User: The target is a DUF2007 domain-containing protein from Schleiferiaceae.

Target sequence: MEVKDIENQWIHLASVGSHSEALVICSKLESAGIKTYIKDQHVSTLLGPGVSGFNIDIYVMLQDYEKALDIYYDEVR

Starting binder: HPPPLSPEELEERRRRRRRFLREAHRRFFRLLIEFIKFKNNTNNKEEIARKKIEVAKELLEIEEEYEGGGFSPSEYRFFESMFELFIKIAKAQ

Predicted complex (target, then binder):
């Protein structure tokens, strides 16, 4: 992997408690031209539904990270 | 023992923690960008190795500074993501 390819690497931006929350944030980021993806950190069925919070992770590319931070922290402030 | 915090005081402590972590995020990002730029402008393997150690120490110092009282699971995932990216940068050619 070349150094210039690192700017396209996915980096963790934030964790949220619901898909609805994640979609709102990602919609705001996408409207600003920032690609996103969401990773659900599987809740164990042995623990029961709704046991853990903040199990949905939002990722952005490194090249967009600083702008994404500003948008995210303005949204949750 | 001080009195229990009011809802307003608890929310203010949460805001301070968020500002604190926002600064940690920015410092990590800036260090990673600095290291990428250094590798792009340096062909000397010994200088790159020395810079790598410097950056690794600074990233660990930031993690230690912000850990006070422990990290939540999402905070650990952030730092893991950052160190994984640092390793990718260090291995890149």
């Amino acid at each position: 992997m070349e150094v210039k390819d690192i700017e396209n690497q996915w980096i963790h931006l934030a964790s949220v408690g619901s898909h609805s929350e994640a979609l709102v944030i990602c919609s705001k980021l996408e409207s600003a031209g920032i690609k996103t993806y969401i990773k659900d950190q599987h809740v164990s069925t042995l623990l029961g539904p709704g046991v853990s919070g903040f199990n949905i992770d939002i990722y952005v590319m490194l090249q967009d990270y600083e702008k994404a931070l500003d948008i995210y922290y303005d949204e949750v402030r | 023992h001080p009195p229990p915090l009011s809802p307003e005081e608890l929310e203010e402590r949460r805001r301070r923690r968020r500002r604190f972590l926002r600064e940690a995020h920015r410092r990590f990002f800036r260090l990673l960008i600095e290291f990428i730029k250094f590798k792009n402008n340096t062909n000397n393997k010994e200088e790159i190795a020395r810079k790598k150690i410097e950056v690794a120490k600074e990233l660990l110092e930031i993690e230690e500074e912000y850990e006070g009282g422990g990290f939540s699971p999402s905070e650990y995932r952030f730092f893991e993501s950052m160190f994984e990216l640092f390793i990718k940068i260090a291995k890149a050619q």

Expert: All structures and binding outcomes here come from computation, not from measurement.

User: Round 1 is R77→H, in the binder's third helix. What does the arginine touch, and what happens?

Expert: The starting design, our template, cannot be placed reliably on the target, so R77 has no known partners. The mutant is predicted to bind worse. Its placement is also uncertain, leaving only a guess that arginine's reach or charge matters.

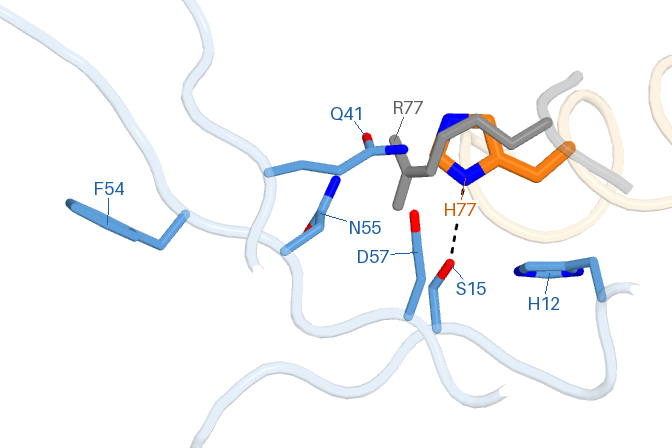
R77→H near target H12, S15 and D57, with the old side chain gray, the new one orange and target residues blue. The close-ups each come from a single predicted structure, whose polar contacts are dashed; the description keeps to bonds found in a majority of the models.

User: Round 2 tries R22→M in the binder's first helix.

Expert: R22 likewise has no contacts to go on. Methionine is predicted to be tolerated, with no real gain. The complex remains unresolved, and the template stays.

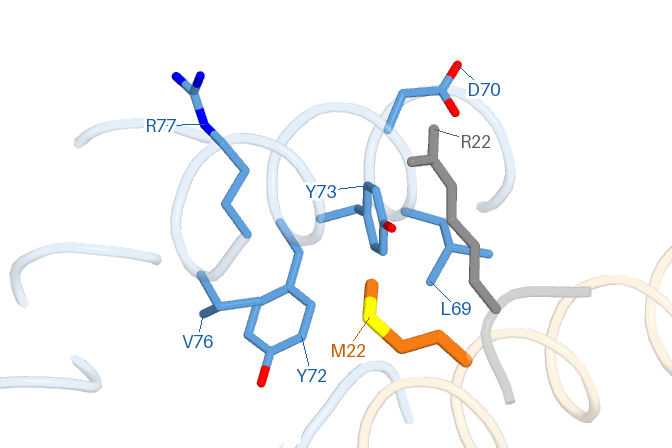
R22→M with target L69, D70 and Y73.

User: What about R26→Q, one helical turn along, in round 3?

Expert: This arginine's partners are also unknown. The mutant is expected to bind about as well as the template. Removing the charge does not settle the binding mode, and the mutation is set aside.

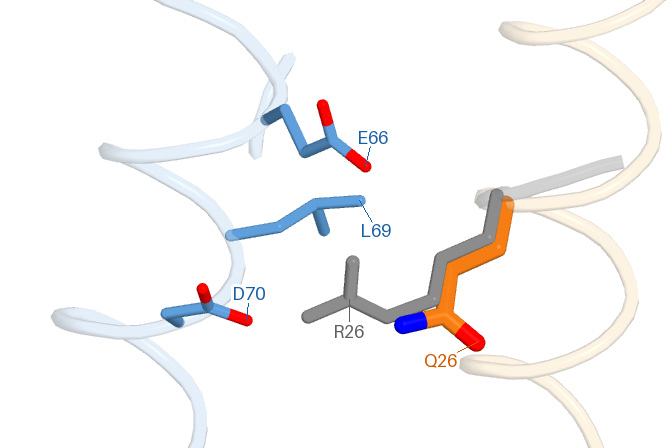
R26→Q beside target E66, L69 and D70.

User: Round 4 makes M82→F in the third helix.

Expert: M82 cannot be assigned any contacts yet. Predicted binding is essentially unchanged. The phenylalanine does rest against target I11 and Y65, suggesting a hydrophobic patch, but that brings no clear advantage and M82 stays.

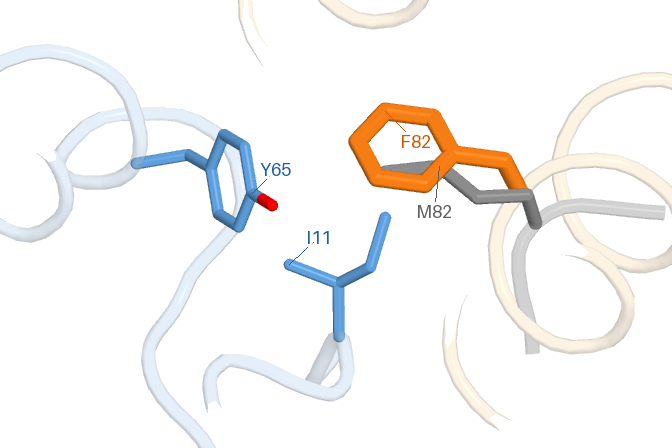
M82→F with target I11 and Y65.

User: Round 5 tests R77→T.

Expert: The template still offers no dependable view of R77. Threonine is predicted to be damaging, and the binder's position stays uncertain. Two shorter replacements now fare worse, which hints that this site needs a long, positive side chain.

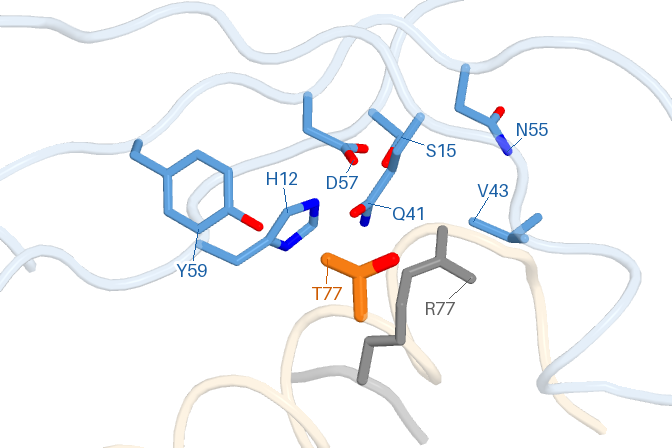
R77→T among target H12, Q41, N55 and D57.

User: And R26→L in round 6?

Expert: Again, the arginine has no established contacts. Leucine makes little difference to predicted binding and is not kept. Like glutamine, it leaves the docking unresolved, so neither reveals much about this site.

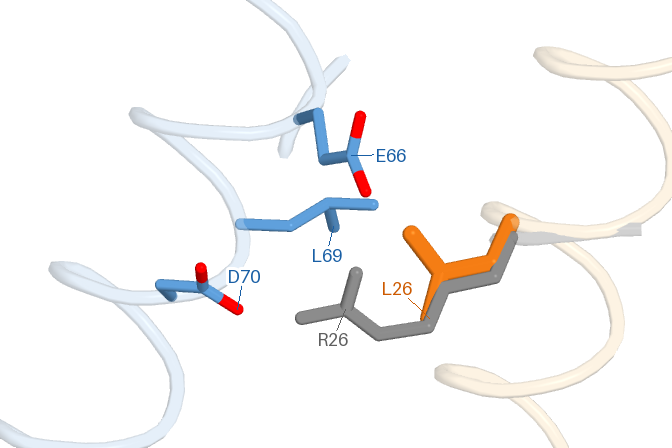
R26→L near target E66, L69 and D70.

User: Round 7 is R19→L, also in the first helix.

Expert: What R19 touches is unknown. The swap is predicted to be neutral. The leucine makes no consistent contact with the target, so the position probably lies outside the interface. The template is unchanged.

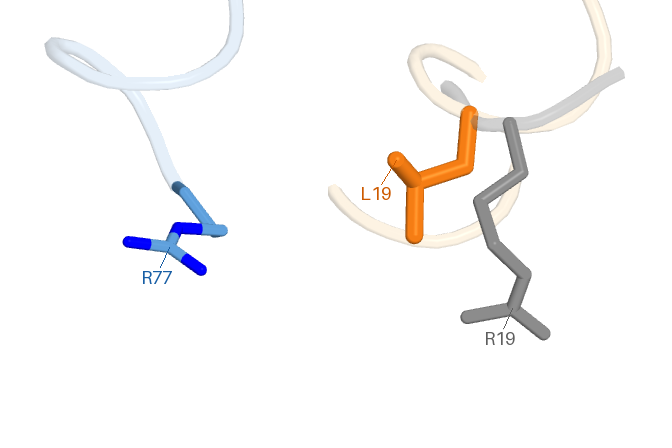
R19→L shown with target R77.

User: How does H25→L fare in round 8?

Expert: H25, in the first helix, has no identifiable partner. The mutant is expected to be a stronger binder and becomes the template. The complex now has a credible arrangement, with L25 against target Y65. A nonpolar side chain probably suits that aromatic surface better than histidine, and leucine also favors a helix.

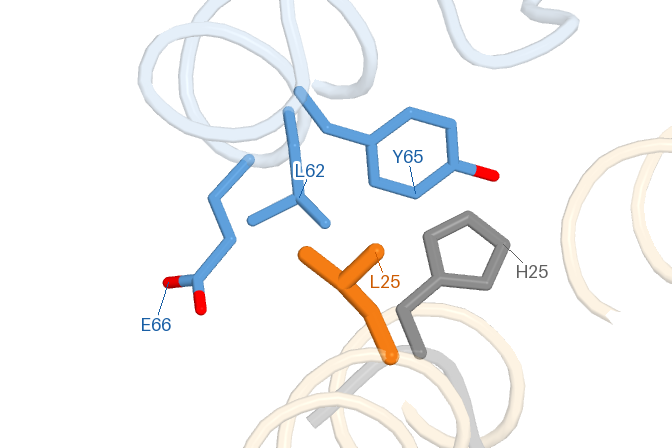
H25→L with target L62, Y65 and E66, the old binder overlaid on the new pose.

User: Round 9 introduces S81→Y in the third helix.

Expert: Binder S81 hydrogen-bonds to the backbone of target H12, on a strand. Tyrosine is predicted to bind far worse, and the defined docking is lost. Serine probably fits a tight space where a large ring can neither sit nor reproduce its hydrogen bond.

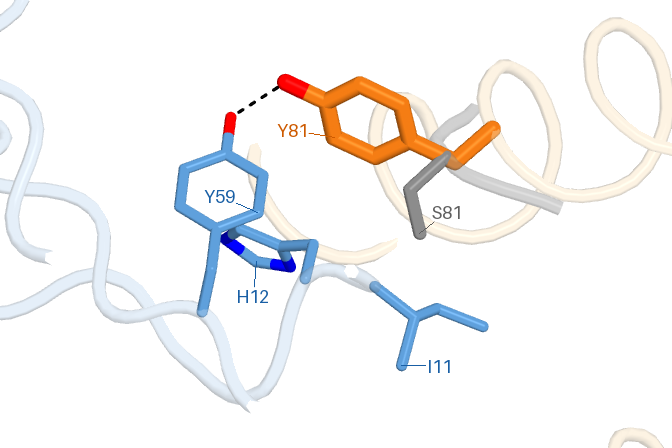
S81→Y beside target I11, H12 and Y59.

User: Round 10 is R22→W.

Expert: In this template, R22 lies against target E66 and forms salt bridges with both E66 and D70. The mutation is predicted to be severely damaging, leaving no trustworthy placement. Tryptophan likely puts too much nonpolar bulk beside two acidic groups. Methionine's neutral result came in a template that was not reliably docked, so it says little about this contact.

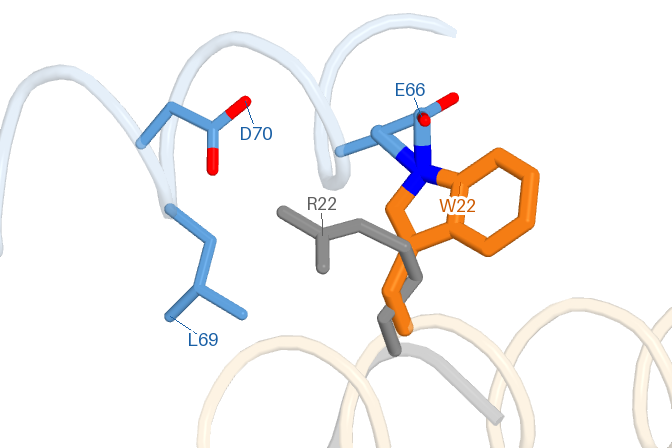
R22→W with target E66, L69 and D70.

User: What does M82→L do in round 11?

Expert: Binder M82 touches target I11. Leucine is predicted to be tolerated, without enough benefit to keep. It preserves that contact, while binder L25 also reaches target L62. With phenylalanine neutral earlier, position 82 seems to accept several hydrophobic shapes.

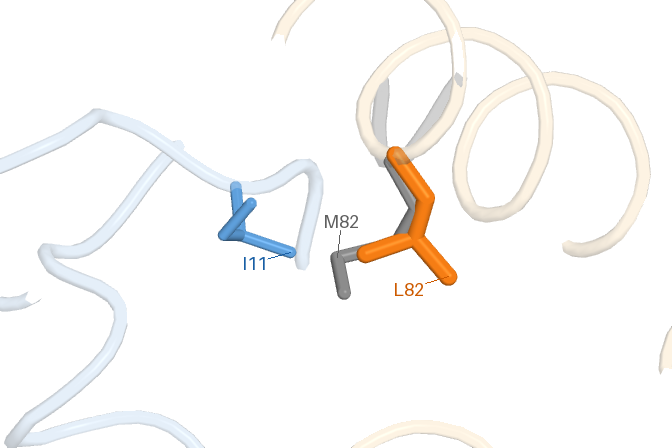
M82→L next to target I11.

User: Round 12 brings I33→R, in the first helix.

Expert: I33 sits against V3 and I6, near the target's N-terminus. The mutant is predicted to bind better and is carried forward. Arginine retains both contacts, presumably through its aliphatic stem.

Elsewhere, binder L25 and F28 gain contact with target L62, and binder I36 with target E2. The binder loses R18's salt bridge to target D70, F29's contact with target L62, and S74's backbone hydrogen bond to target H12. A positive charge may suit the target's acidic N-terminal region, but R33 forms no salt bridge, so the contacts do not clearly explain the gain.

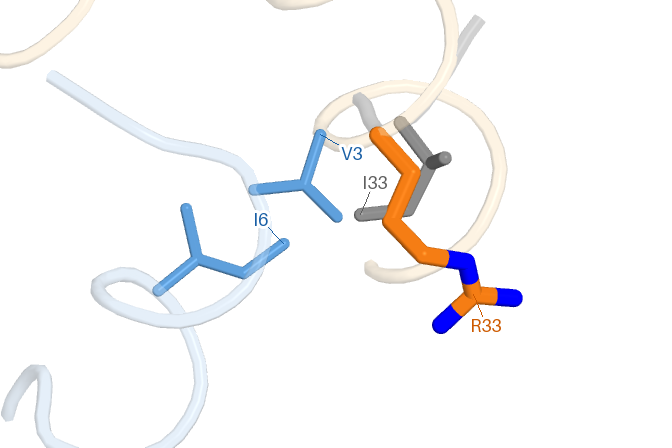
I33→R with target V3 and I6.

User: Round 13 changes F29→H, one turn earlier.

Expert: The phenylalanine leans on target I6 and E7. Histidine is predicted to be advantageous and joins the template. It hydrogen-bonds to target E7 and touches target L62. Binder R18 regains its salt bridge to target D70, while binder L25 loses target L62. The likely benefit is giving the glutamate a polar partner, which phenylalanine cannot be.

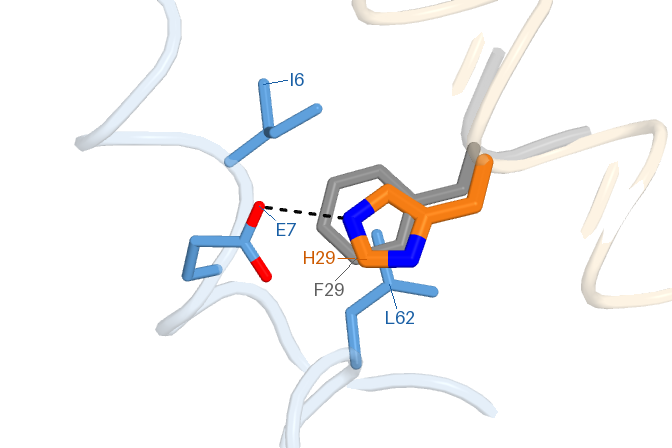
F29→H with target I6, E7 and L62.

User: Is L25→I any different in round 14?

Expert: L25 currently contacts only target Y65. With isoleucine, the design is expected to be a stronger binder, making it the new template. I25 touches both L62 and Y65 on the target helix, although binder F28 loses its contact with L62. Branching closer to the backbone may fit this hydrophobic patch more snugly.

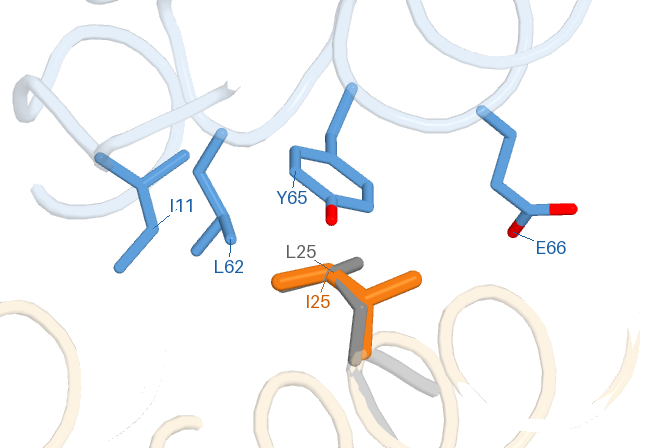
L25→I among target I11, L62, Y65 and E66.

User: Round 15 tries I25→P.

Expert: I25 spans target L62 and Y65. The proline mutant is expected to be a much weaker binder, and it can no longer be positioned with confidence. Proline lacks the backbone NH that a helix needs, so it probably distorts the first helix as well as covering less of the patch.

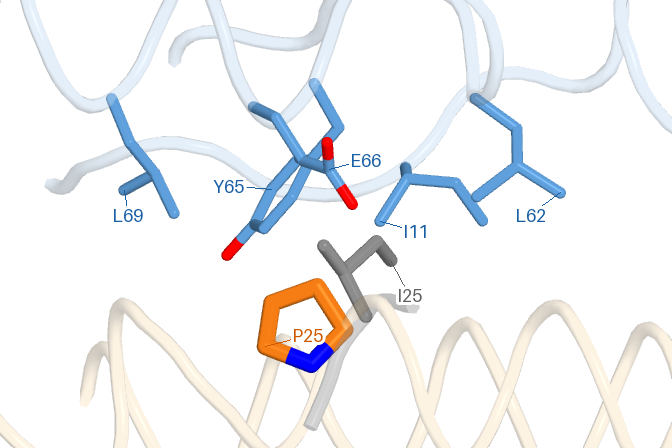
I25→P with target L62, Y65 and L69.

User: What happens with H29→R in round 16?

Expert: In the template, H29 touches target I6 and L62 and hydrogen-bonds to target E7. Predicted binding stays about level, so histidine remains. Arginine forms a salt bridge with E7 and keeps L62 but not I6, while binder F28 regains target L62. Apparently either side chain can satisfy the glutamate, and a full charge adds no net benefit.

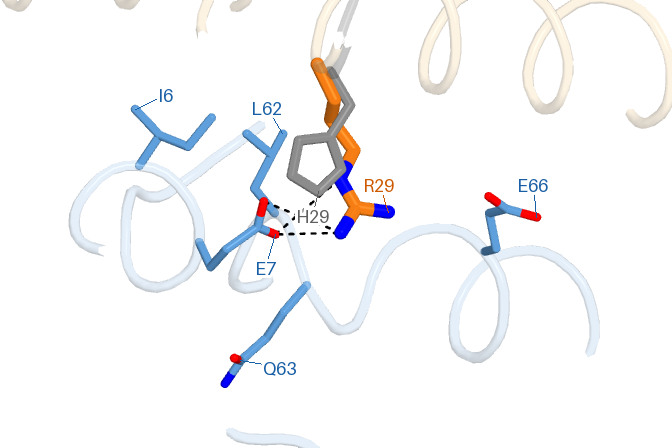
H29→R near target I6, E7 and L62.

User: Round 17 is R22→H.

Expert: R22 still rests on target E66 and pairs with the charges of E66 and D70. Histidine is predicted to be tolerated, though no better, and is not adopted. It hydrogen-bonds to both acids and touches target E66 and L69, while binder R18 loses its contact with L69. Hydrogen bonds can evidently stand in for the salt bridges, suggesting that tryptophan's problem involves size and polarity more than lost charge alone.

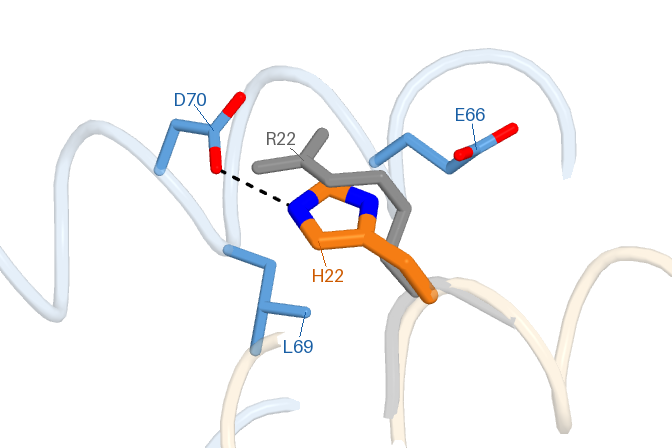
R22→H beside target E66, L69 and D70.

User: Round 18 makes I89→M in the third helix.

Expert: Binder I89 contacts target M1. The mutant is expected to bind about equally well, so I89 stays. Methionine reaches target Q9 as well as M1. Binder H29 and R33 add packing against target E7 and I6 respectively, but binder I36 loses target E2 and I6. These gains and losses may simply cancel.

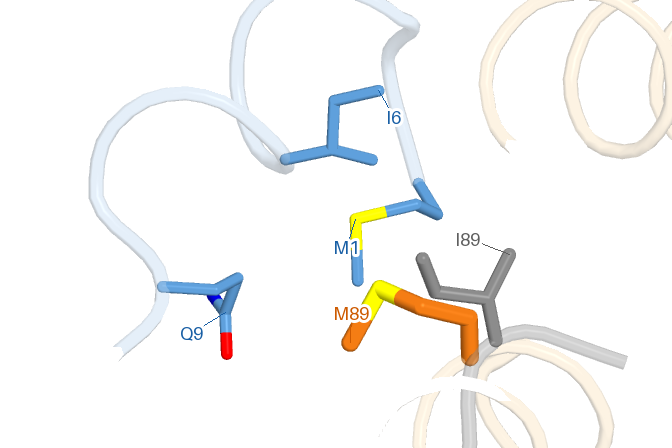
I89→M with target M1, I6 and Q9.

User: Which design is best overall?

Expert: The round 14 template, carrying H25→I/F29→H/I33→R relative to the start. It is predicted to bind far better than the starting design, with a confidently modelled interface.

Final binder: HPPPLSPEELEERRRRRRRFLREAIRRFHRLLREFIKFKNNTNNKEEIARKKIEVAKELLEIEEEYEGGGFSPSEYRFFESMFELFIKIAKAQ

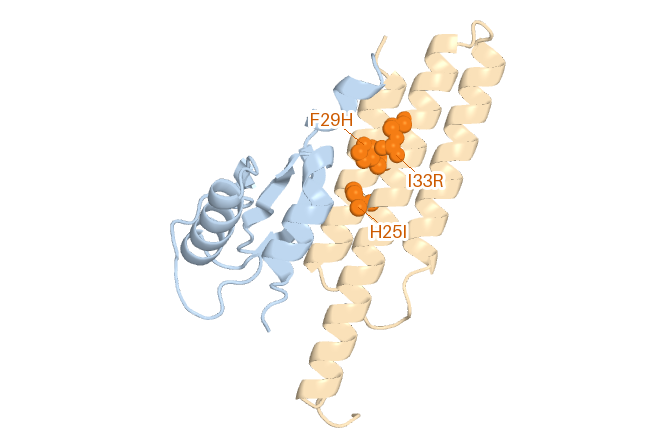
The whole final complex, with the target pale blue, the binder pale orange and side chains that differ from the start as orange spheres.

User: So what does this target want from a binder?

Expert: The predictions favor two helices with distinct jobs. The binder's first helix needs a hydrophobic residue at 25 against target L62 and Y65, with isoleucine the best tried. Position 29 favors a hydrogen-bond donor for target E7, either histidine or arginine. Arginine is preferred to isoleucine at 33, by target V3, for reasons that remain unclear.

Polar partners line the target's acidic E66 and D70: arginine or histidine at binder position 22, supported by salt bridges from binder R18 and R26. Binder L21 covers target L69, and binder L32 and I36 meet the target's N-terminal region, though these three are untested.

The binder's third helix lies along the target's strands. Binder R77 forms a salt bridge with target D57 and a hydrogen bond with target S15, which may explain why shorter replacements fare worse. Binder S81 bonds to the backbone of target H12 and probably needs to stay small, while the untested binder F78 contacts target I11 and Y65. Positions 82 and 89 accept the hydrophobic swaps tried, without gain.

The predictions argue against proline at 25, tryptophan at 22, tyrosine at 81, and histidine or threonine at 77. They favor matching each patch, with nonpolar side chains on the hydrophobic surface and hydrogen-bond donors at the acids around it.